Client: How does a nanobody grip a sheet of strands where aromatic and aliphatic side chains lie among polar and charged ones? My target is a DUF3224 domain-containing protein from Kineosporia, possibly just one domain of it.

The target sequence is: MTEIVADFQVTRWDAEPYAEQDTVMSQVVVEKTFTGAISGTSTARVLTAQAKTGQGYVASERFEGTIDGRSGTLVYQHGGIMDDGDGSTFGTIVPGSGTGDLADLRGTVSFWHDEKGATVTLKLS

The starting nanobody is: QLQLVESGGGLVQAGGSMRLSCAASRNIIGFTMGWHRQAPGKQRELVAKISGYSTDYADSVKGRFTISRDNTKNTVYLQMNSLKVEDTAVYYCAADTFIDGLHYWGQGTQVTVSS

Predicted structure:
Amino acid sequence: MTEIVADFQVTRWDAEPYAEQDTVMSQVVVEKTFTGAISGTSTARVLTAQAKTGQGYVASERFEGTIDGRSGTLVYQHGGIMDDGDGSTFGTIVPGSGTGDLADLRGTVSFWHDEKGATVTLKLS
Amino acid sequence: QLQLVESGGGLVQAGGSMRLSCAASRNIIGFTMGWHRQAPGKQRELVAKISGYSTDYADSVKGRFTISRDNTKNTVYLQMNSLKVEDTAVYYCAADTFIDGLHYWGQGTQVTVSS
């Protein structure tokens, strides 16, 4: 298993609610710029739900750029659920979605943010 | 990157009122916004948060503080009434979202409540 970690910054956050009752539901367009071992940009379409004590999201994201010197495009889908402080996330490369030098990539994707910044982790299988 | 800038702090007499503002550099729809405070020698503590339309408050400020947001101005407010000397602290605006674990802090604004 190969693990690749890189920094990213969110460069676009276009959010719009489409339901505003007890649970607020929104659609978000997110753009990211990645630097380091993963270098390039991505665009994600995200659906969110924010309830009183919990929240969740699903995202479908297309990357274009270079991963460990290999160039192309890649699609991954990810999401998460937070229930009163207990959270879980998931993320996977959509099998067969890669192009160019990324055509054979398979694995998981996870996102993290701390005091040092925002990072993505690819665990390739 | 989302940038957060607090304003509205200063010196106020006990029993008085003050409103803090937090201006965000991008829209804040989809974020849980919050106010935290740190008094000298103490750890930073959550004061109030707002997620969608749901609000939550620390017990020490319930009934005295009100958090609100104006998404058209990308701004979050903390209305502080019936201020006490123990409310003296640096107040920080925070924004977080479960999406990708994003979390942002402002630089803080000082609130000093004198007796």
């Amino acid at each position: 298993m190969t693990e690749i970690v890189a920094d990213f910054q969110v460069t676009r956050w276009d959010a719009e609610p489409y339901a505003e009752q007890d649970t607020v539901m929104s659609q978000v367009v997110v753009e990211k710029t990645f630097t380091g071992a993963i270098s390039g940009t991505s665009t994600a379409r995200v659906l969110t739900a924010q309830a009183k004590t919990g929240q969740g999201y699903v995202a479908s994201e297309r990357f274009e750029g270079t991963i460990d010197g290999r160039s192309g495009t890649l699609v991954y889908q990810h999401g998460g659920i937070m229930d009163d402080g207990d959270g879980s996330t998931f993320g996977t490369i959509v099998p067969g979605s890669g192009t160019g030098d990324l055509a054979d990539l398979r694995g998981t994707v996870s996102f993290w943010h701390d005091e040092k910044g925002a990072t993505v982790t690819l665990k390739l299988s | 990157q989302l940038q957060l800038v607090e304003s509205g702090g200063g010196l106020v007499q006990a029993g008085g009122s003050m409103r803090l503002s937090c201006a965000a550099s991008r829209n804040i729809i989809g974020f849980t916004m919050g106010w935290h405070r740190q008094a000298p020698g103490k750890q930073r503590e959550l004061v109030a948060k707002i997620s969608g339309y749901s609000t939550d408050y620390a017990d020490s400020v319930k009934g005295r503080f009100t958090i609100s947001r104006d998404n058209t101005k990308n701004t979050v407010y903390l209305q502080m009434n019936s201020l006490k000397v123990e409310d003296t602290a640096v107040y920080y605006c925070a924004a977080d979202t479960f999406i990708d674990g994003l979390h942002y802090w402002g630089q803080g604004t000082q609130v000093t409540v004198s007796s």

Consultant: It has to cover the greasy patches without burying polar groups unpartnered. All structures and binding effects here are computed, not measured. Numbering runs sequentially along each chain, without an antibody scheme.

Client: With the start as the current lead, what do N27L and L102W do?

Consultant: In CDR1, Asn27 hydrogen-bonds to the backbone of target Trp13; in CDR3, Leu102 rests on target Phe8 and Val10. Predicted affinity decreases. The mutant has no reliable pose, so a lost hydrogen bond and crowding by tryptophan are only possibilities.

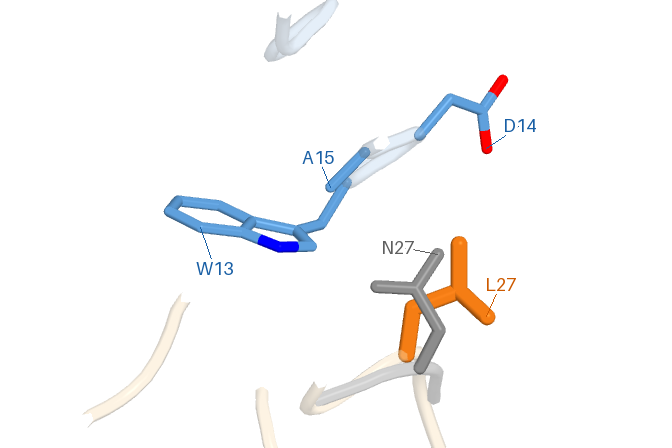
N27L is laid onto the earlier pose near target Trp13, Asp14 and Ala15, with the old side chain gray, the new one orange and target residues blue. Each close-up shows one of several predicted models, with close polar atoms joined by dashes; only those that persist from model to model count as bonds in the text.

Client: What about Y53R with D100E?

Consultant: Tyr53 in CDR2 hydrogen-bonds to target Glu20 and touches Val24. Asp100 in CDR3 forms a salt bridge with target Lys32, bonds to His78 and contacts Phe111, close to the like-charged Glu61. Predicted affinity is about unchanged, and the current lead stays. The geometry is uncertain, but glutamate may preserve the charge pairing.

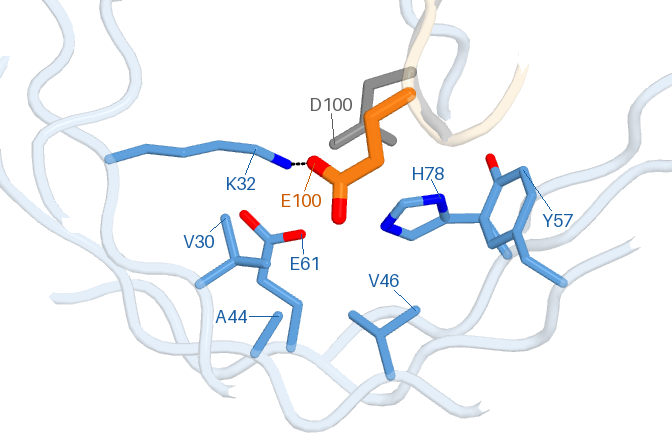
D100E is shown with target Lys32, Tyr57, Glu61 and His78.

Client: And G52M with D100N?

Consultant: Gly52 in CDR2 grazes target Val24 and Gln50, while Asp100 pairs with target Lys32. This mutant is predicted to bind worse. Without a dependable structure, I can only suspect the missing charge or methionine's bulk.

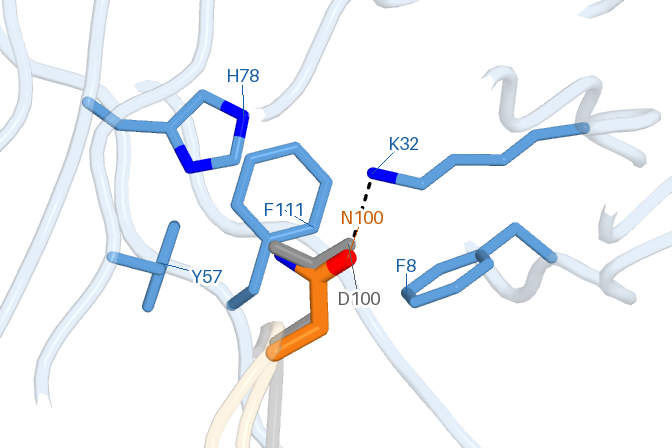
D100N appears among target Lys32, His78 and Phe111.

Client: Suppose CDR3 takes F98M, I99T and L102I together.

Consultant: Phe98 lies against target Gln55, Tyr57, Gly80 through Met82, and Thr89. Ile99 contacts target Trp13, Val46, Thr48 and Tyr57, and Leu102 covers target Phe8 and Val10. The predicted effect is negative. No clear pose emerges, though threonine's hydroxyl may suit that largely nonpolar patch poorly.

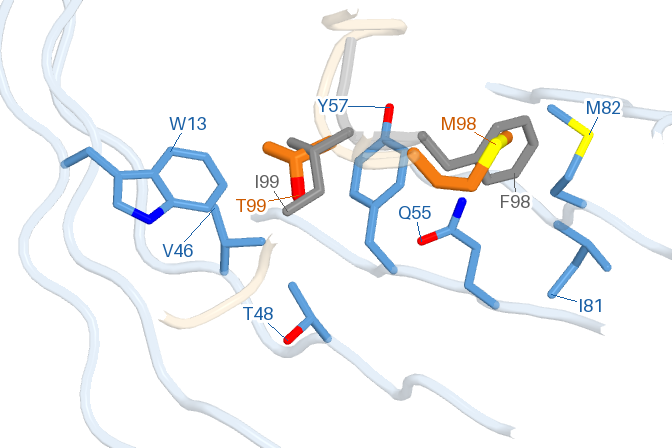
F98M and I99T are drawn with target Trp13, Val46, Tyr57 and Met82.

Client: How do I99M and L102W fare?

Consultant: Ile99 sits against target Trp13 and Val46, and Leu102 against target Phe8 and Val10. Predicted affinity is lower. The placement is unresolved, but both replacements are hydrophobic, so shape may be the difficulty.

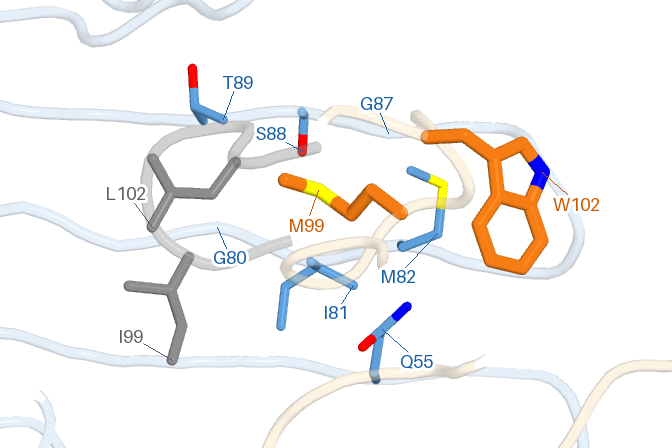
I99M and L102W are laid onto the earlier pose, with target Gln55, Ile81, Met82 and Thr89 drawn.

Client: What happens with G30D and I99V?

Consultant: Gly30 in CDR1 only skims target Trp13 and Gln50, while Ile99 reaches target Trp13, Val46, Tyr57 and Thr48. Predicted affinity increases greatly, making this the current lead. Asp30 hydrogen-bonds to target Ser26 and Thr48, and Val99 gives up that threonine but keeps the other partners. Binder Leu102 gains target Trp13, although binder Ile29 loses its backbone bond there. A carboxylate plausibly suits the hydroxyls while valine leaves it room, but neither mutation is seen alone.

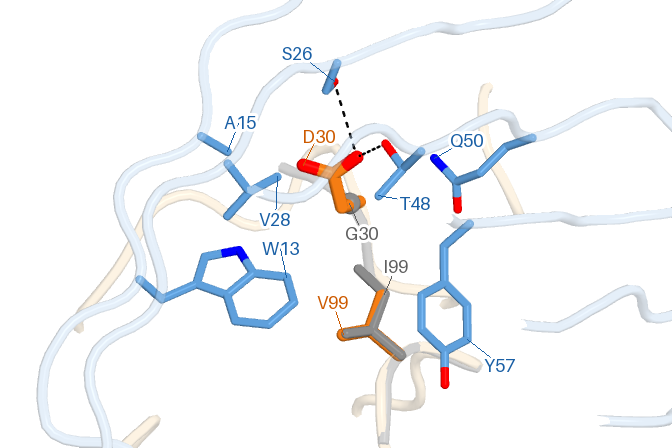
G30D and I99V are shown with target Trp13, Ser26, Thr48 and Tyr57.

Client: From there, what about S54E and D100S?

Consultant: Ser54 in CDR2 hardly reaches target Lys52; Asp100 engages target Lys32 and Phe111. The pair is predicted to be very damaging. There is no trustworthy pose, but serine cannot form the salt bridge, which may contribute.

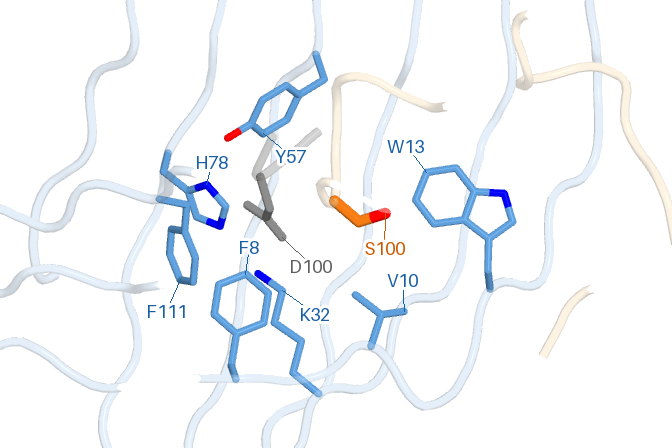
D100S appears with target Phe8, Lys32, His78 and Phe111.

Client: And N27S, D30L and F31W in CDR1?

Consultant: Asn27 touches target Ala15, Asp30 bonds to target Ser26 and Thr48, and Phe31 leans on target Trp13. Predicted affinity decreases sharply. The new contacts are uncertain. Leucine's side chain cannot accept those hydrogen bonds, though either other mutation could also matter.

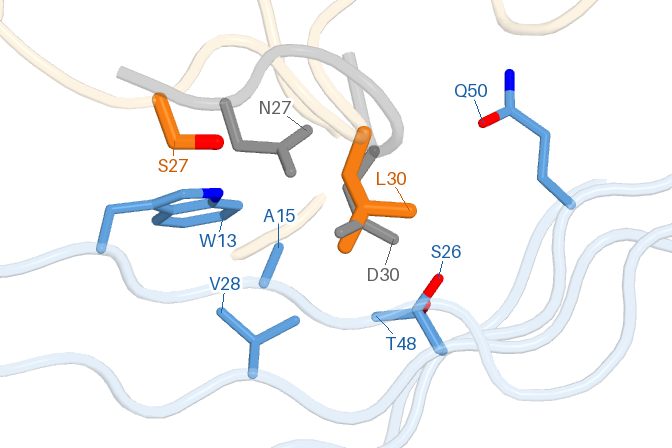
D30L and N27S are drawn near target Ala15, Ser26 and Thr48.

Client: What do G52A and G101W do?

Consultant: Both glycines make only glancing contact, Gly52 with target Gln50 and Gly101, in CDR3, with target His113. This mutant is predicted to bind far better and becomes the current lead. Trp101 spreads over target Met82, Gly87, Thr89 and Trp112. Ala52 still touches little, but neighbouring Tyr53 gains bonds to the target backbone at Asp22 and Val24. The indole probably helps by covering unused surface, while alanine may steady CDR2.

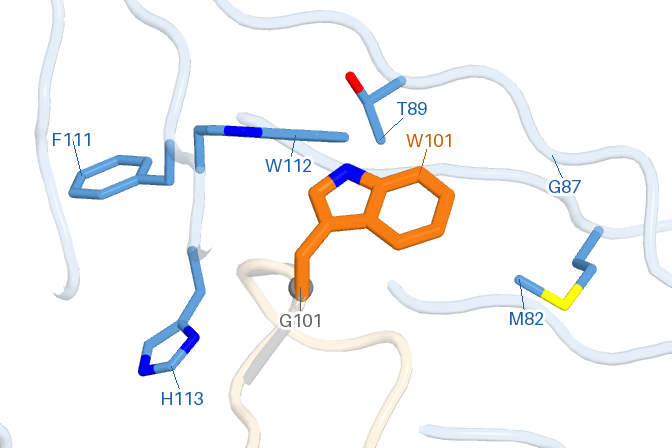
G101W is shown with target Met82, Gly87, Thr89 and Trp112.

Client: How about D30Y, Y53W and D100N?

Consultant: Asp30 bonds to target Ser26 and Thr48, Tyr53 to the target backbone at Asp22, Val24 and Gln50, and Asp100 pairs with target Lys32. Predicted affinity is much lower. Tyr30 lies against target Ala15, Pro17, Val24 and Ser26 without the hydroxyl bonds. Trp53 bonds to the backbone of target Ala51 instead, and Asn100 reduces the salt bridge to a hydrogen bond. Losing both carboxylates is a plausible cause.

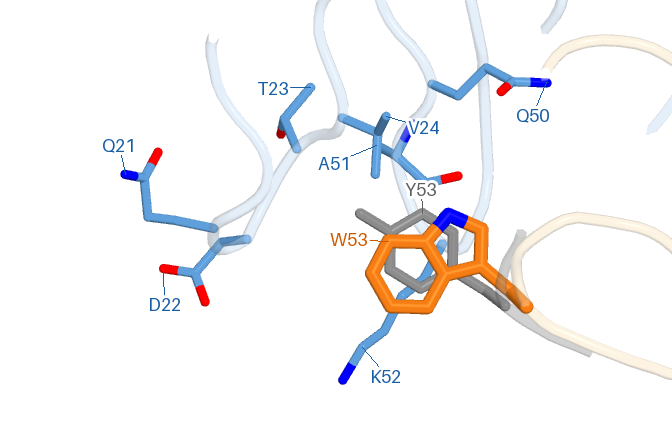
Y53W appears beside target Asp22, Val24, Ala51 and Lys52.

Client: And Y53W with R26Y and F98M?

Consultant: Arg26 in CDR1 now just brushes target Thr11 and Trp13. Tyr53 has those backbone bonds, and Phe98 occupies the patch around target Tyr57 and Met82. The predicted effect is positive, so the current lead takes all three. Tyr26 bonds to the backbone of target Val10 and rests on Arg12 and Trp13. Trp53 covers target Asp22, Val24, Ala51 and Lys52, keeping the bond to Gln50. Met98 trades target Thr89 for Gly56. Better packing may explain the gain, though the credit cannot be divided. Evidently Y53W and F98M can be accommodated, despite appearing in earlier losing mutants.

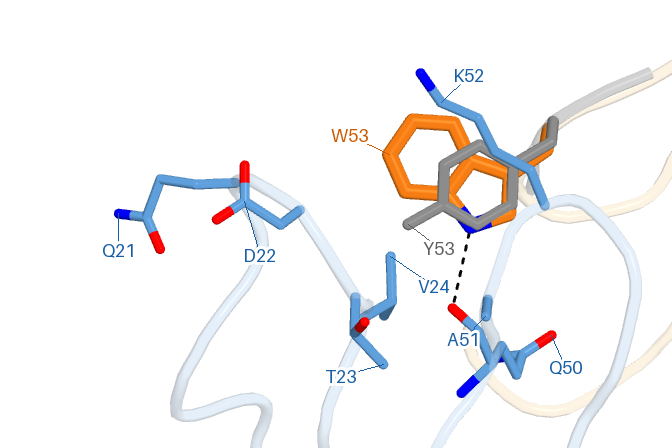
Y53W is drawn with target Asp22, Val24, Gln50 and Lys52.

Client: What follows from F31P and V99T?

Consultant: Phe31 and Val99 both touch target Trp13, and the valine also meets target Val46 and Tyr57. Predicted affinity decreases steeply. Pro31 still reaches the tryptophan, but Thr99 retains only target Val46. Threonine resembles valine in shape, so polarity is a suspect, as with I99T; proline may also distort CDR1.

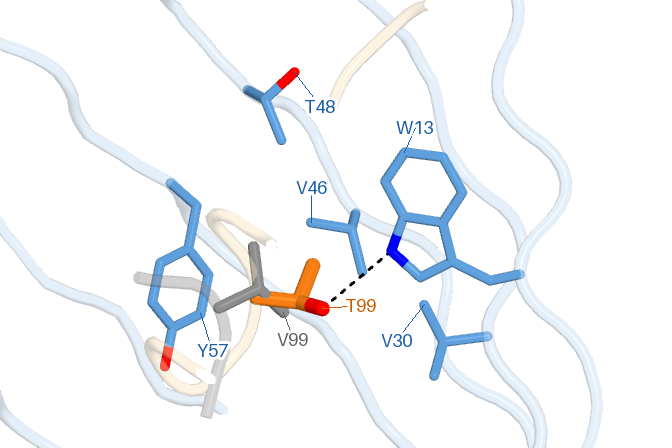
V99T is shown among target Trp13, Val46 and Tyr57.

Client: What about Y26L and M98H?

Consultant: Tyr26 engages target Val10, Arg12 and Trp13, while Met98 spans target Gln55 through Tyr57 and Gly80 through Met82. The predicted effect is strongly negative. Leu26 makes scant contact, and His98 hydrogen-bonds to target Gln50 and Gln55 but leaves the rest of its patch. The new bonds apparently fail to repay the lost packing.

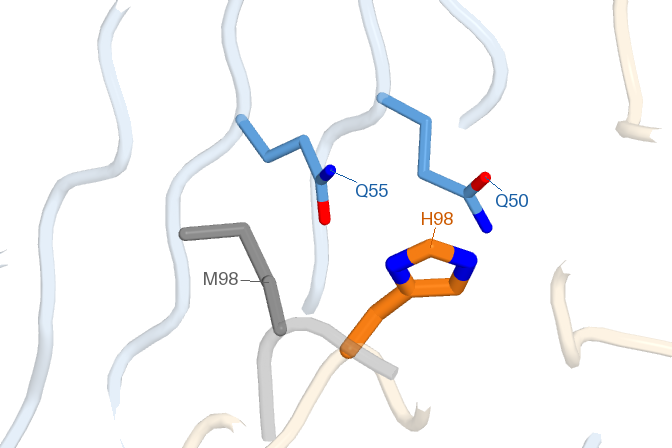
M98H appears with target Gln50 and Gln55, with the old binder laid onto the new pose.

Client: And I29V with Y104R?

Consultant: Ile29 in CDR1 contacts target Pro17 and Val24, and its backbone bonds to target Gln50. Tyr104 in CDR3 scarcely meets target Val10. The mutant is predicted to bind worse. Val29 keeps its other contacts but loses target Val24, and Arg104 finds no stable partner. The shorter side chain at 29 may be unable to span the patch.

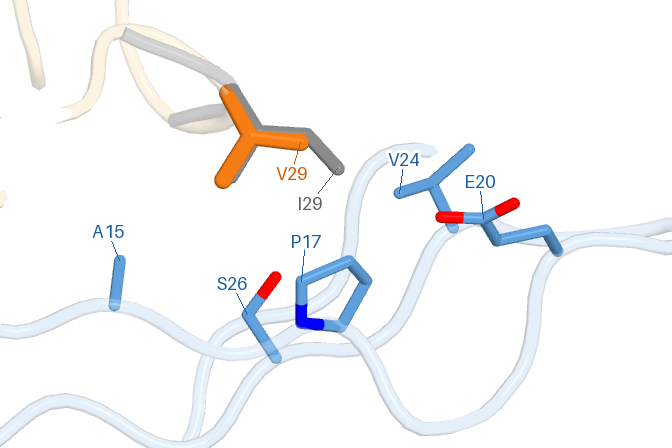
I29V is drawn near target Ala15, Pro17 and Val24.

Client: How do Y26R and H103I compare with the current lead?

Consultant: Tyr26 lies along target Arg12 and Trp13 and bonds to Val10; the backbone of His103, in CDR3, bonds to target His113. Predicted affinity is far lower. Arg26 contacts only target Trp13, while Ile103 keeps the backbone bond and adds packing. Binder Asn27 loses target Ala15, and binder Ile29 loses target Pro17. CDR1 may loosen, but CDR3 gains contacts, so the size of the drop is not well explained.

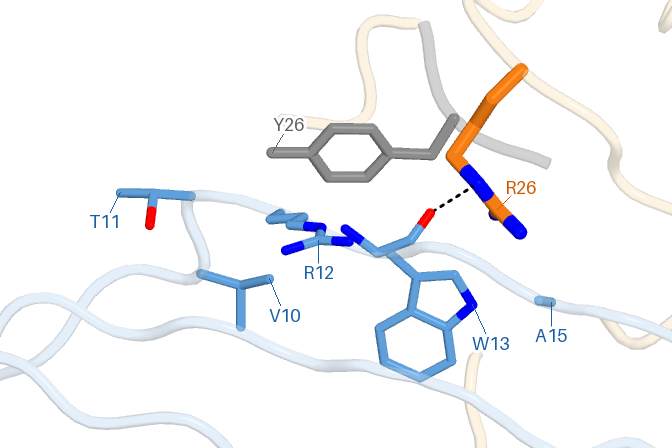
Y26R is shown with target Val10, Arg12 and Trp13.

Client: And D100E with H103I?

Consultant: Asp100 pairs with target Lys32 and touches Phe8 and Phe111; His103 has its backbone bond to target His113. These mutations are predicted to be highly damaging. Glu100 keeps the salt bridge but approaches target Glu61, Ile103 loses the backbone bond, and CDR1 sheds contacts. Repulsion may contribute, yet D100E is predicted to be tolerated alongside Y53R. Both mutants carrying H103I fare badly, which casts suspicion on it without isolating it.

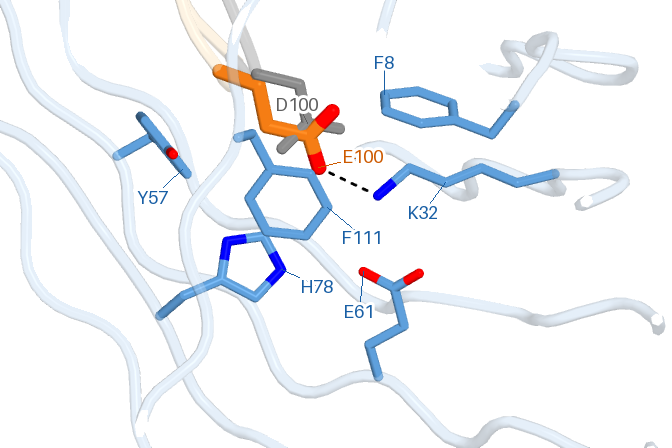
D100E appears among target Lys32, Glu61, His78 and Phe111.

Client: Which design ranks highest overall?

Consultant: The one carrying R26Y, G30D, G52A, Y53W, F98M, I99V and G101W. Its predicted affinity is far higher than the start's, and its interface is modelled with confidence.

Its sequence is: QLQLVESGGGLVQAGGSMRLSCAASYNIIDFTMGWHRQAPGKQRELVAKISAWSTDYADSVKGRFTISRDNTKNTVYLQMNSLKVEDTAVYYCAADTMVDWLHYWGQGTQVTVSS

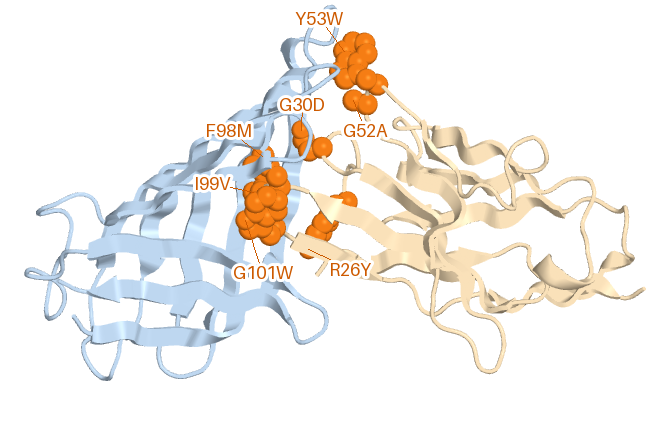
The whole final complex shows the target in pale blue and the binder in pale orange, with side chains that differ from the start as orange spheres.

Client: So what does this target want from a binder?

Consultant: The predictions favor a nonpolar centre, with binder Phe31, Val99 and Leu102 around target Trp13, Met98 against target Tyr57 and Met82, and Ile29 spanning target Pro17 and Val24. Around it they favor aromatics: Tyr26 along target Arg12, Trp53 by target Ala51 and Lys52, and Trp101 against target Trp112. Carboxylates suit binder position 30, facing target Ser26 and Thr48, and position 100, facing target Lys32.

Because the mutations come in groups, the warnings are inferences. On the binder, the predictions argue against removing either carboxylate, putting polar side chains at 98 or 99, shortening Ile29, replacing Tyr26, placing bulky residues at 52 or tryptophan at 102, and exchanging His103 for isoleucine.